Side-chain changes in a minibinder against dephospho-CoA kinase

The site on this Bacteroidota dephospho-CoA kinase mixes two kinds of chemistry. Hydrophobic side chains from helices and a loop form an exposed patch, bordered by small polar residues and arginines. A binder has to cover the greasy surface without leaving the polar groups cut off from water or partners.

Target: MKKIGITGGIGSGKSTVCRVFAMLGAAVYDSDREARRLMNRDPQLIMRISSLFGPEAYRDGELNRSYVAAAVFNDPALLAQLNGIVHPAVAADFQQWSLQQHAPYVIEESAILFEAGADRQMDATVAVVAPEEVRIRRTCLRDGTDETAVRARIARQMGDEERVSRADHVLIADESRLLIPQIIELHNLFIR

Starting binder, 63 residues: SREDKRLADRRRLEVAIRRFQGAIRRTQAAIRANGSPELEEELRILQDVLTLFRNYLAILKAM

A model of the two together, with the target as the first chain:
């Protein structure tokens, strides 16, 4: 099974790109959603996360996301420990999920593809990029949040220059270029 | 010919647009019945995809 990693920063259009690939026949694994599912359903993850954060990590059988987020915000070592639990579990889940697919290729959709080291599992990687001003406007409109908050989120993520340098392919999601022809070109490459 | 290919591409886009419009209507109905953050995210993604296809169709018609 051919495996394609697709990444992009906040407001880049990554999810929209992946939906078009899915319409073309790819199977898409949403790593953020599946990470949340594993943290709520996988007994080994629940045990390890509870040991790391204490009993407040879970409330009513679900991960207490605000509690965990607050705890790791002030503690980089704790964040690294959490990531050391979650990233390998997501990698294993993606491998098992991929074996069950009947698509011409599979996609891992991941905002943290390179940060998590998930690119090492991929036959090819794609970065979805857009100008920062476009990303800020899209995110403000989508989330109803102010520009200052969006800029802070962008600053904490890997920059598009680094994504471009590391990825095998780049999709330009600016408002001046047609995105659909770019996606079709990559699709035709991936189904070969 | 180039004209034949461009006309075929326009037809394919029109079919895709109708499919996404249908998916949007179904998602909106699902939100009215029992909305969730996941359904609202799905609606936003489908609307973005529809915009991409409409923009491409508009360019093809102007050629």
């Amino acid at each position: 099974m051919k495996k394609i990693g697709i990444t992009g920063g906040i407001g880049s259009g990554k999810s929209t790109v992946c939906r078009v690939f899915a319409m073309l026949g790819a199977a898409v694994y949403d790593s953020d959603r599946e990470a949340r599912r594993l943290m709520n359903r996988d007994p080994q993850l629940i045990m390890r996360i509870s040991s790391l954060f204490g009993p407040e990590a879970y409330r009513d059988g679900e991960l207490n996301r605000s509690y965990v987020a607050a705890a790791v915000f002030n503690d980089p070592a704790l964040l690294a420990q959490l990531n050391g639990i979650v990233h390998p579990a997501v990698a294993a889940d993606f491998q098992q999920w991929s074996l069950q697919q009947h698509a011409p290729y599979v996609i891992e959709e991941s905002a943290i593809l390179f940060e998590a080291g998930a690119d090492r599992q991929m036959d090819a990687t794609v970065a979805v990029v857009a100008p920062e001003e476009v990303r800020i406007r899209r995110t403000c409109l989508r989330d109803g949040t102010d520009e200052t908050a969006v800029r802070a989120r962008i600053a904490r993520q890997m920059g598009d220059e680094e994504r471009v340098s590391r990825a095998d392919h780049v999709l330009i999601a600016d408002e001046s270029r047609l995105l659909i022809p770019q996606i079709i070109e990559l699709h035709n490459l991936f189904i070969r | 010919s180039r004209e034949d290919k461009r006309l075929a591409d326009r037809r394919r886009l029109e079919v895709a647009i109708r499919r996404f419009q249908g998916a949007i209507r179904r998602t909106q109905a699902a939100i009215r019945a029992n909305g969730s953050p996941e359904l609202e995210e799905e609606l936003r993604i489908l609307q973005d995809v529809l915009t991409l296809f409409r923009n491409y169709l508009a360019i093809l018609k102007a050629m």

All structures and outcomes here are computed, and none has been checked by experiment. Each variant is made from, and compared with, the best design so far, called the incumbent.

The first change is Y56→V, in the binder's second helix, where the tyrosine lies against target L178, I180 and P181. The variant ranks lower than the start. It has no reliable modelled placement, but a short, branched valine probably cannot span the surface that the ring covers.

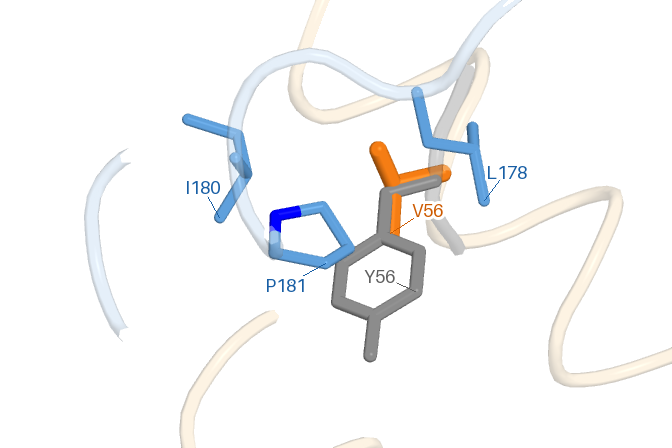
Y56→V laid onto the starting pose near target L178, I180 and P181, with the old side chain gray, the new one orange and target residues blue. Each close-up shows one of several predicted models, with close polar atoms joined by dashes; the text goes by what most predictions agree on, which may be fewer bonds.

R12→L alters a first-helix arginine that has no lasting contact with the target. The predicted effect is strongly positive, and the variant becomes the incumbent. The leucine reaches target L24 and I184, suggesting that a compact nonpolar group suits this hydrophobic edge better than a flexible charged one.

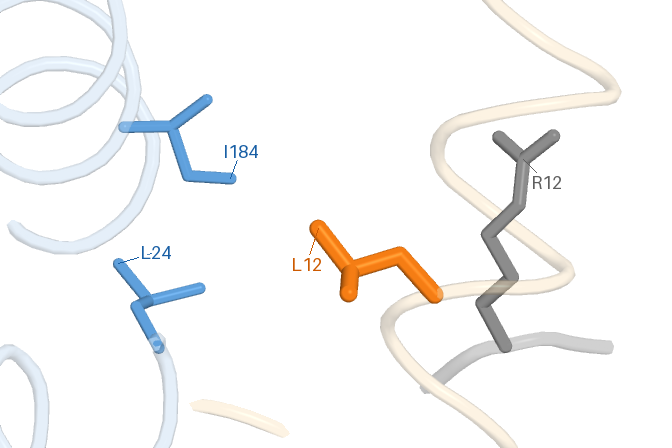
R12→L with target L24 and I184.

Next door, L13→V shortens a residue that only grazes target I180. This variant ranks far higher and takes over as incumbent. The valine makes no persistent target contact, and binder L12 loses touch with target I184, so the contacts do not explain the gain.

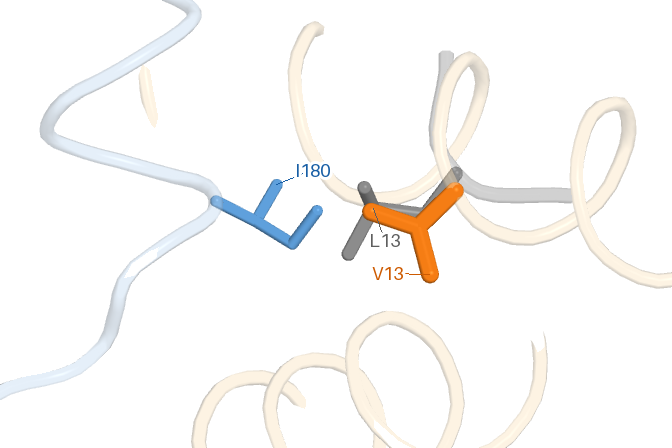
L13→V with target I180.

Y56→I puts an aliphatic group in place of the ring covering target L178, I180 and P181. The change is predicted to be severely damaging. The model finds no dependable arrangement for the complex, which suggests that hydrophobicity alone cannot replace the tyrosine's shape and reach.

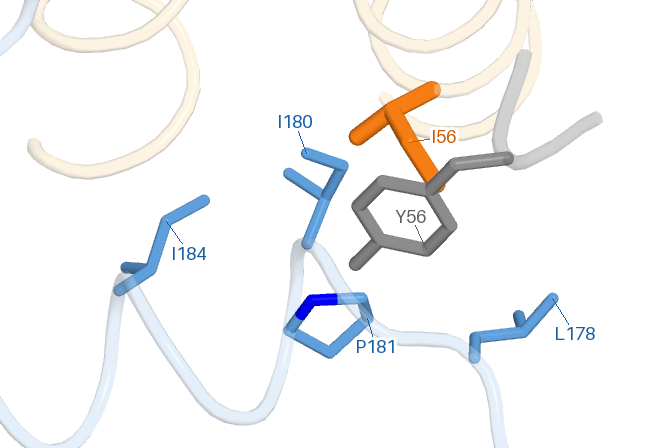
Y56→I with target L178, I180, P181 and I184.

L12→Y enlarges the binder residue now resting against target L24. The modelled interaction gets much weaker. Tyrosine keeps that contact and adds target M23, so touching more residues is no guide here. Its rigid ring or polar hydroxyl may fit this edge poorly.

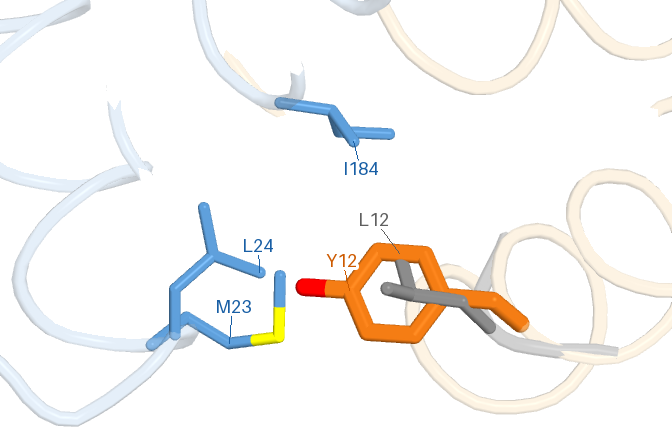
L12→Y with target M23, L24 and I184.

In the second helix, L52→P replaces a leucine that contacts target L179 and I180. This is expected to reduce affinity sharply. Proline retains only I180, and binder V49 loses target V20. Because proline lacks the amide hydrogen needed for helical hydrogen bonding, it probably distorts the helix as well as removing nonpolar surface.

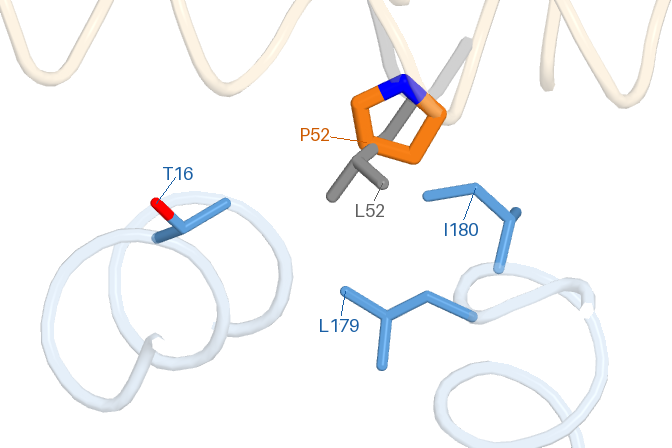
L52→P with target T16, L179 and I180.

F20→Y adds a hydroxyl to a first-helix ring lying against target R19 and M23. The variant ranks far lower. Tyrosine keeps both contacts and forms a hydrogen bond to the backbone of target R19, while binder I45 loses target S15. The new bond may not repay the cost of taking water from the hydroxyl and making room for it.

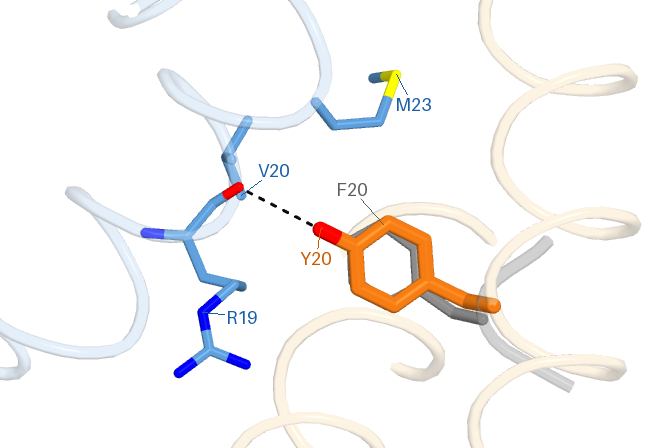
F20→Y with target R19, V20 and M23.

Y56→M offers a long, flexible side chain where tyrosine meets target L178, I180 and P181. The predicted effect is strongly negative. Methionine reaches L178 and P181 but misses I180, although binder L52 gains target T16. A thin chain seems a poor substitute for a broad, flat ring.

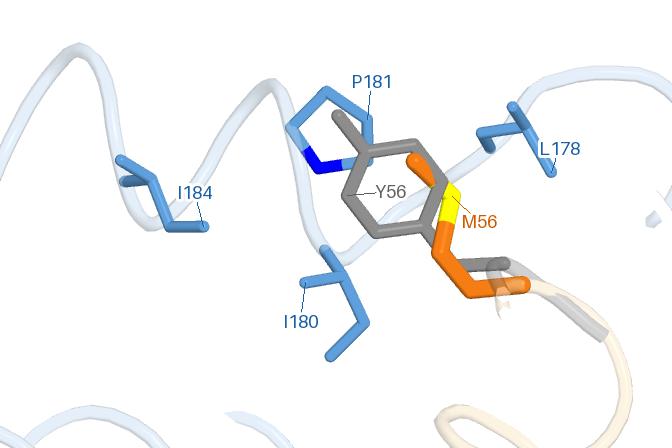
Y56→M with target L178, I180, P181 and I184.

L46→A trims a second-helix leucine that just brushes target R19. The change is predicted to be tolerated, with no real gain, so the incumbent stays. Alanine brushes the same residue, binder E42 loses its salt bridge to it, and the binder's own R19 gains contact with target M23. The leucine's bulk appears to contribute little.

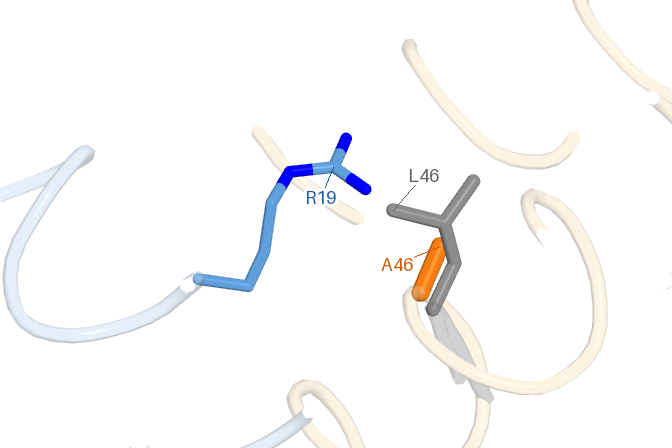
L46→A with target R19.

Y56→R brings a positive charge to the position facing target L178, I180 and P181. A large loss of affinity is expected. The binder cannot be placed with any certainty, plausibly because these nonpolar side chains offer nothing to compensate for burying a charge.

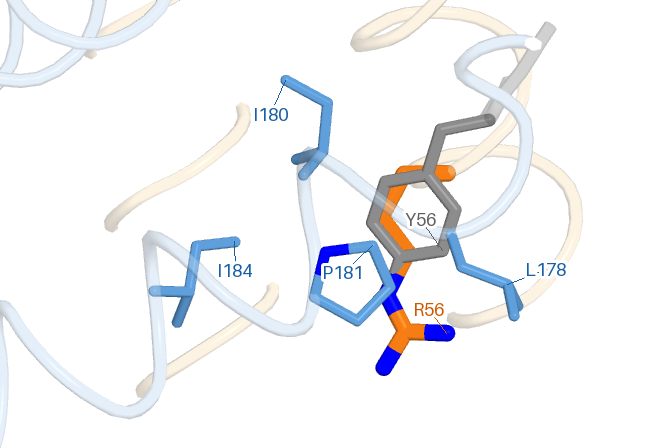
Y56→R with target L178, I180, P181 and I184.

F53→A removes a second-helix ring that sits among target V20, M23 and I180. The modelled interaction gets weaker. Alanine only skims I180, and binder L12, A16 and L52 lose target L24, M23 and L179, respectively. Binder D9, R19 and F20 gain target I184, M23 and V20, but these contacts apparently cannot make up for a gap in the middle of the patch.

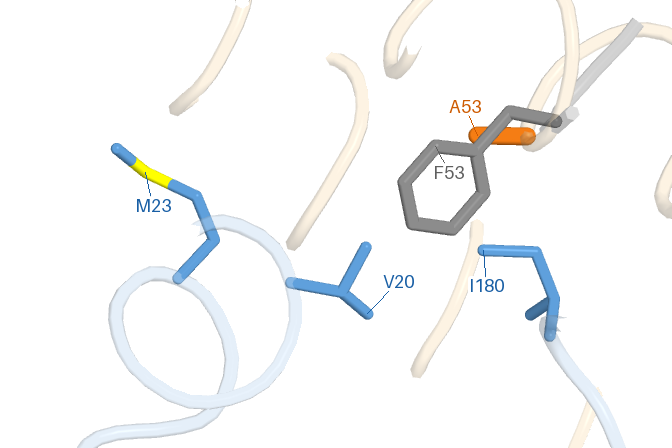
F53→A with target V20, M23 and I180.

I45→M lengthens a second-helix residue nestled against target S15 and R19. It ranks lower than the incumbent. Methionine keeps both partners and adds target T16, which binder V49 loses. The longer chain may simply displace its neighbor while costing more to hold still.

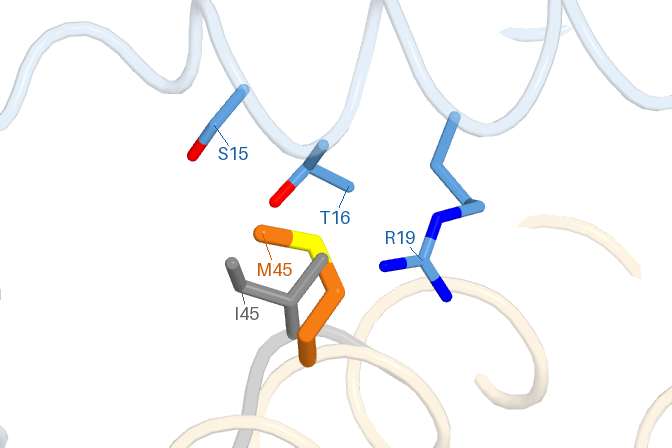
I45→M with target S15, T16 and R19.

One turn earlier, E41→S replaces a glutamate in marginal contact with target R142. The predicted effect is neutral, and the change is not kept. Serine has no regular partner on the target, so the glutamate probably adds little at this rim.

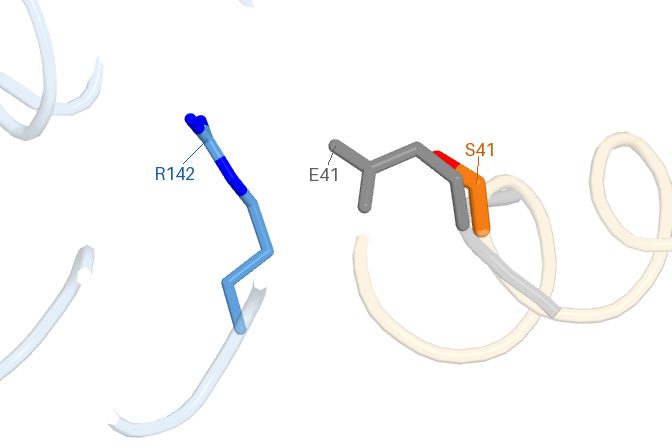
E41→S with target R142.

I45→F places an aromatic ring where isoleucine meets target S15 and R19. This is predicted to be highly damaging. The binder shifts on the target, and the ring contacts T16 and R19. Binder D9 and L12 reach target I184, and D9 hydrogen-bonds to target N188, but binder A16 loses target M23 and binder V49 loses target T16 and R19. The ring seems too bulky for the original seating.

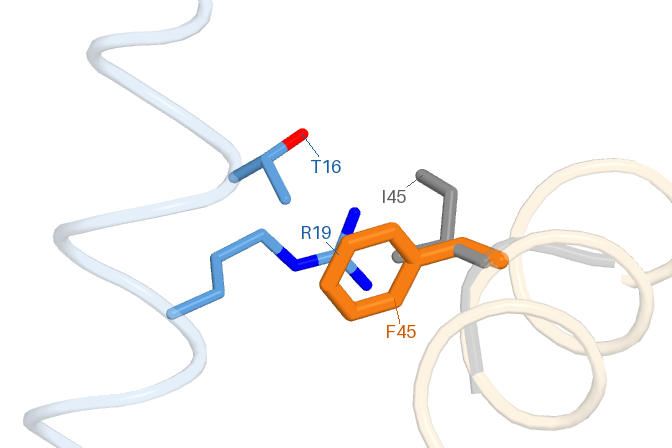
I45→F with target T16 and R19, the earlier binder laid onto the variant's pose.

E42→D shortens the second-helix acid that forms a salt bridge with target R19. The variant ranks about level with the incumbent, which is retained. Aspartate pairs with both target R19 and R33, while binder E38 gains target R33 and binder L46 gains target R19. Water probably competes for these charged groups, limiting the value of an extra pairing.

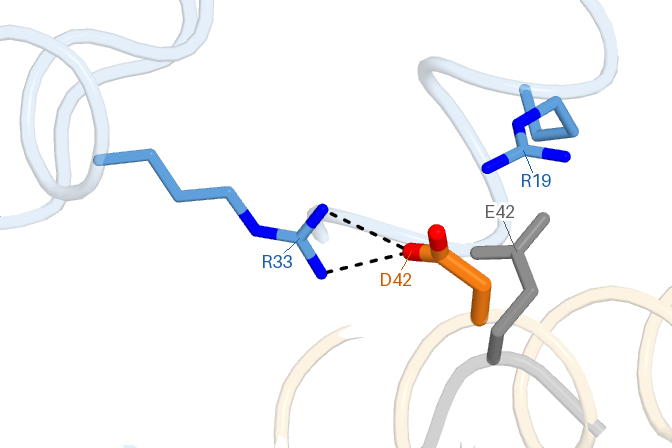
E42→D with target R19 and R33.

N34→G falls in the loop between the binder's helices, where asparagine has no sustained target contact. The modelled interaction is essentially unchanged, and asparagine stays. Glycine makes no sustained contact either, as fits a position away from the interface.

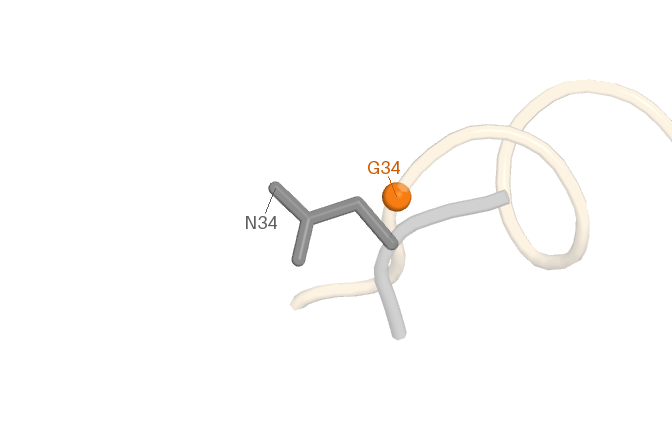
N34→G in the binder's loop, with no target residue near enough to draw.

F20→T exchanges the ring against target R19 and M23 for a small, polar, branched side chain. The change is expected to enhance affinity and is carried forward. Threonine keeps M23, while binder D9, R19 and F53 gain target I184, M23 and L24, respectively. Binder L12, V49 and L52 lose target L24, T16 and L179. A smaller residue may let the helices settle more comfortably, which would also fit the poor showing of the larger tyrosine.

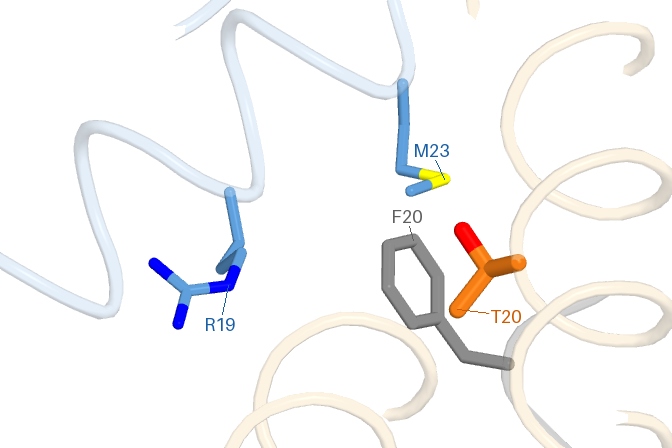
F20→T with target R19 and M23.

The best design overall carries R12→L/L13→V/F20→T. It ranks far higher than the start, and its interface is predicted with confidence.

Final binder: SREDKRLADRRLVEVAIRRTQGAIRRTQAAIRANGSPELEEELRILQDVLTLFRNYLAILKAM

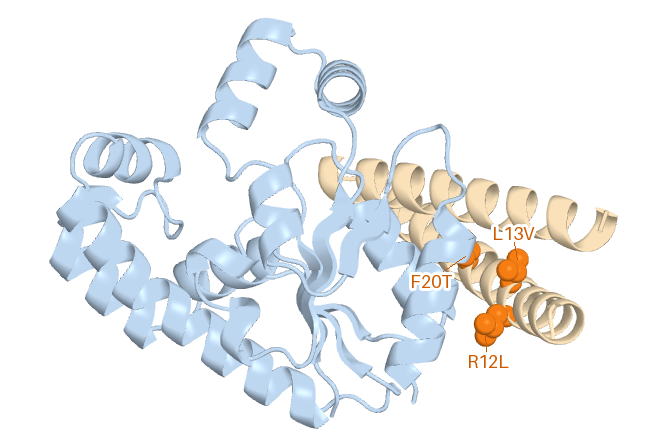
The final complex, with the target pale blue, the binder pale orange and the side chains of R12→L/L13→V/F20→T as orange spheres.

The predictions favor a binder whose second helix carries the interface on a hydrophobic face. Y56 supplies a broad ring over target I180, P181 and I184 in the final model, and valine, isoleucine, methionine and arginine all rank lower there. F53 fills the space among target V20, M23, L24 and I180, which alanine cannot do. Position 45 favors compact isoleucine against target S15 and R19 over longer or aromatic groups, and position 52 favors leucine over proline beside target I180. Binder V49 and I59 complete this face, though neither is varied.

On the first helix, the predictions favor modest side chains: leucine at 12, valine at 13 and threonine at 20, although the final contacts do not account for the first two. Tyrosine is best avoided at 12 and 20. At the polar rim, either acid at binder position 42 can pair with target R19, and positions 41 and 46 accept smaller residues. Added hydrogen bonds and salt bridges bring no predicted gain in these variants, and the fit of the nonpolar face appears to matter more.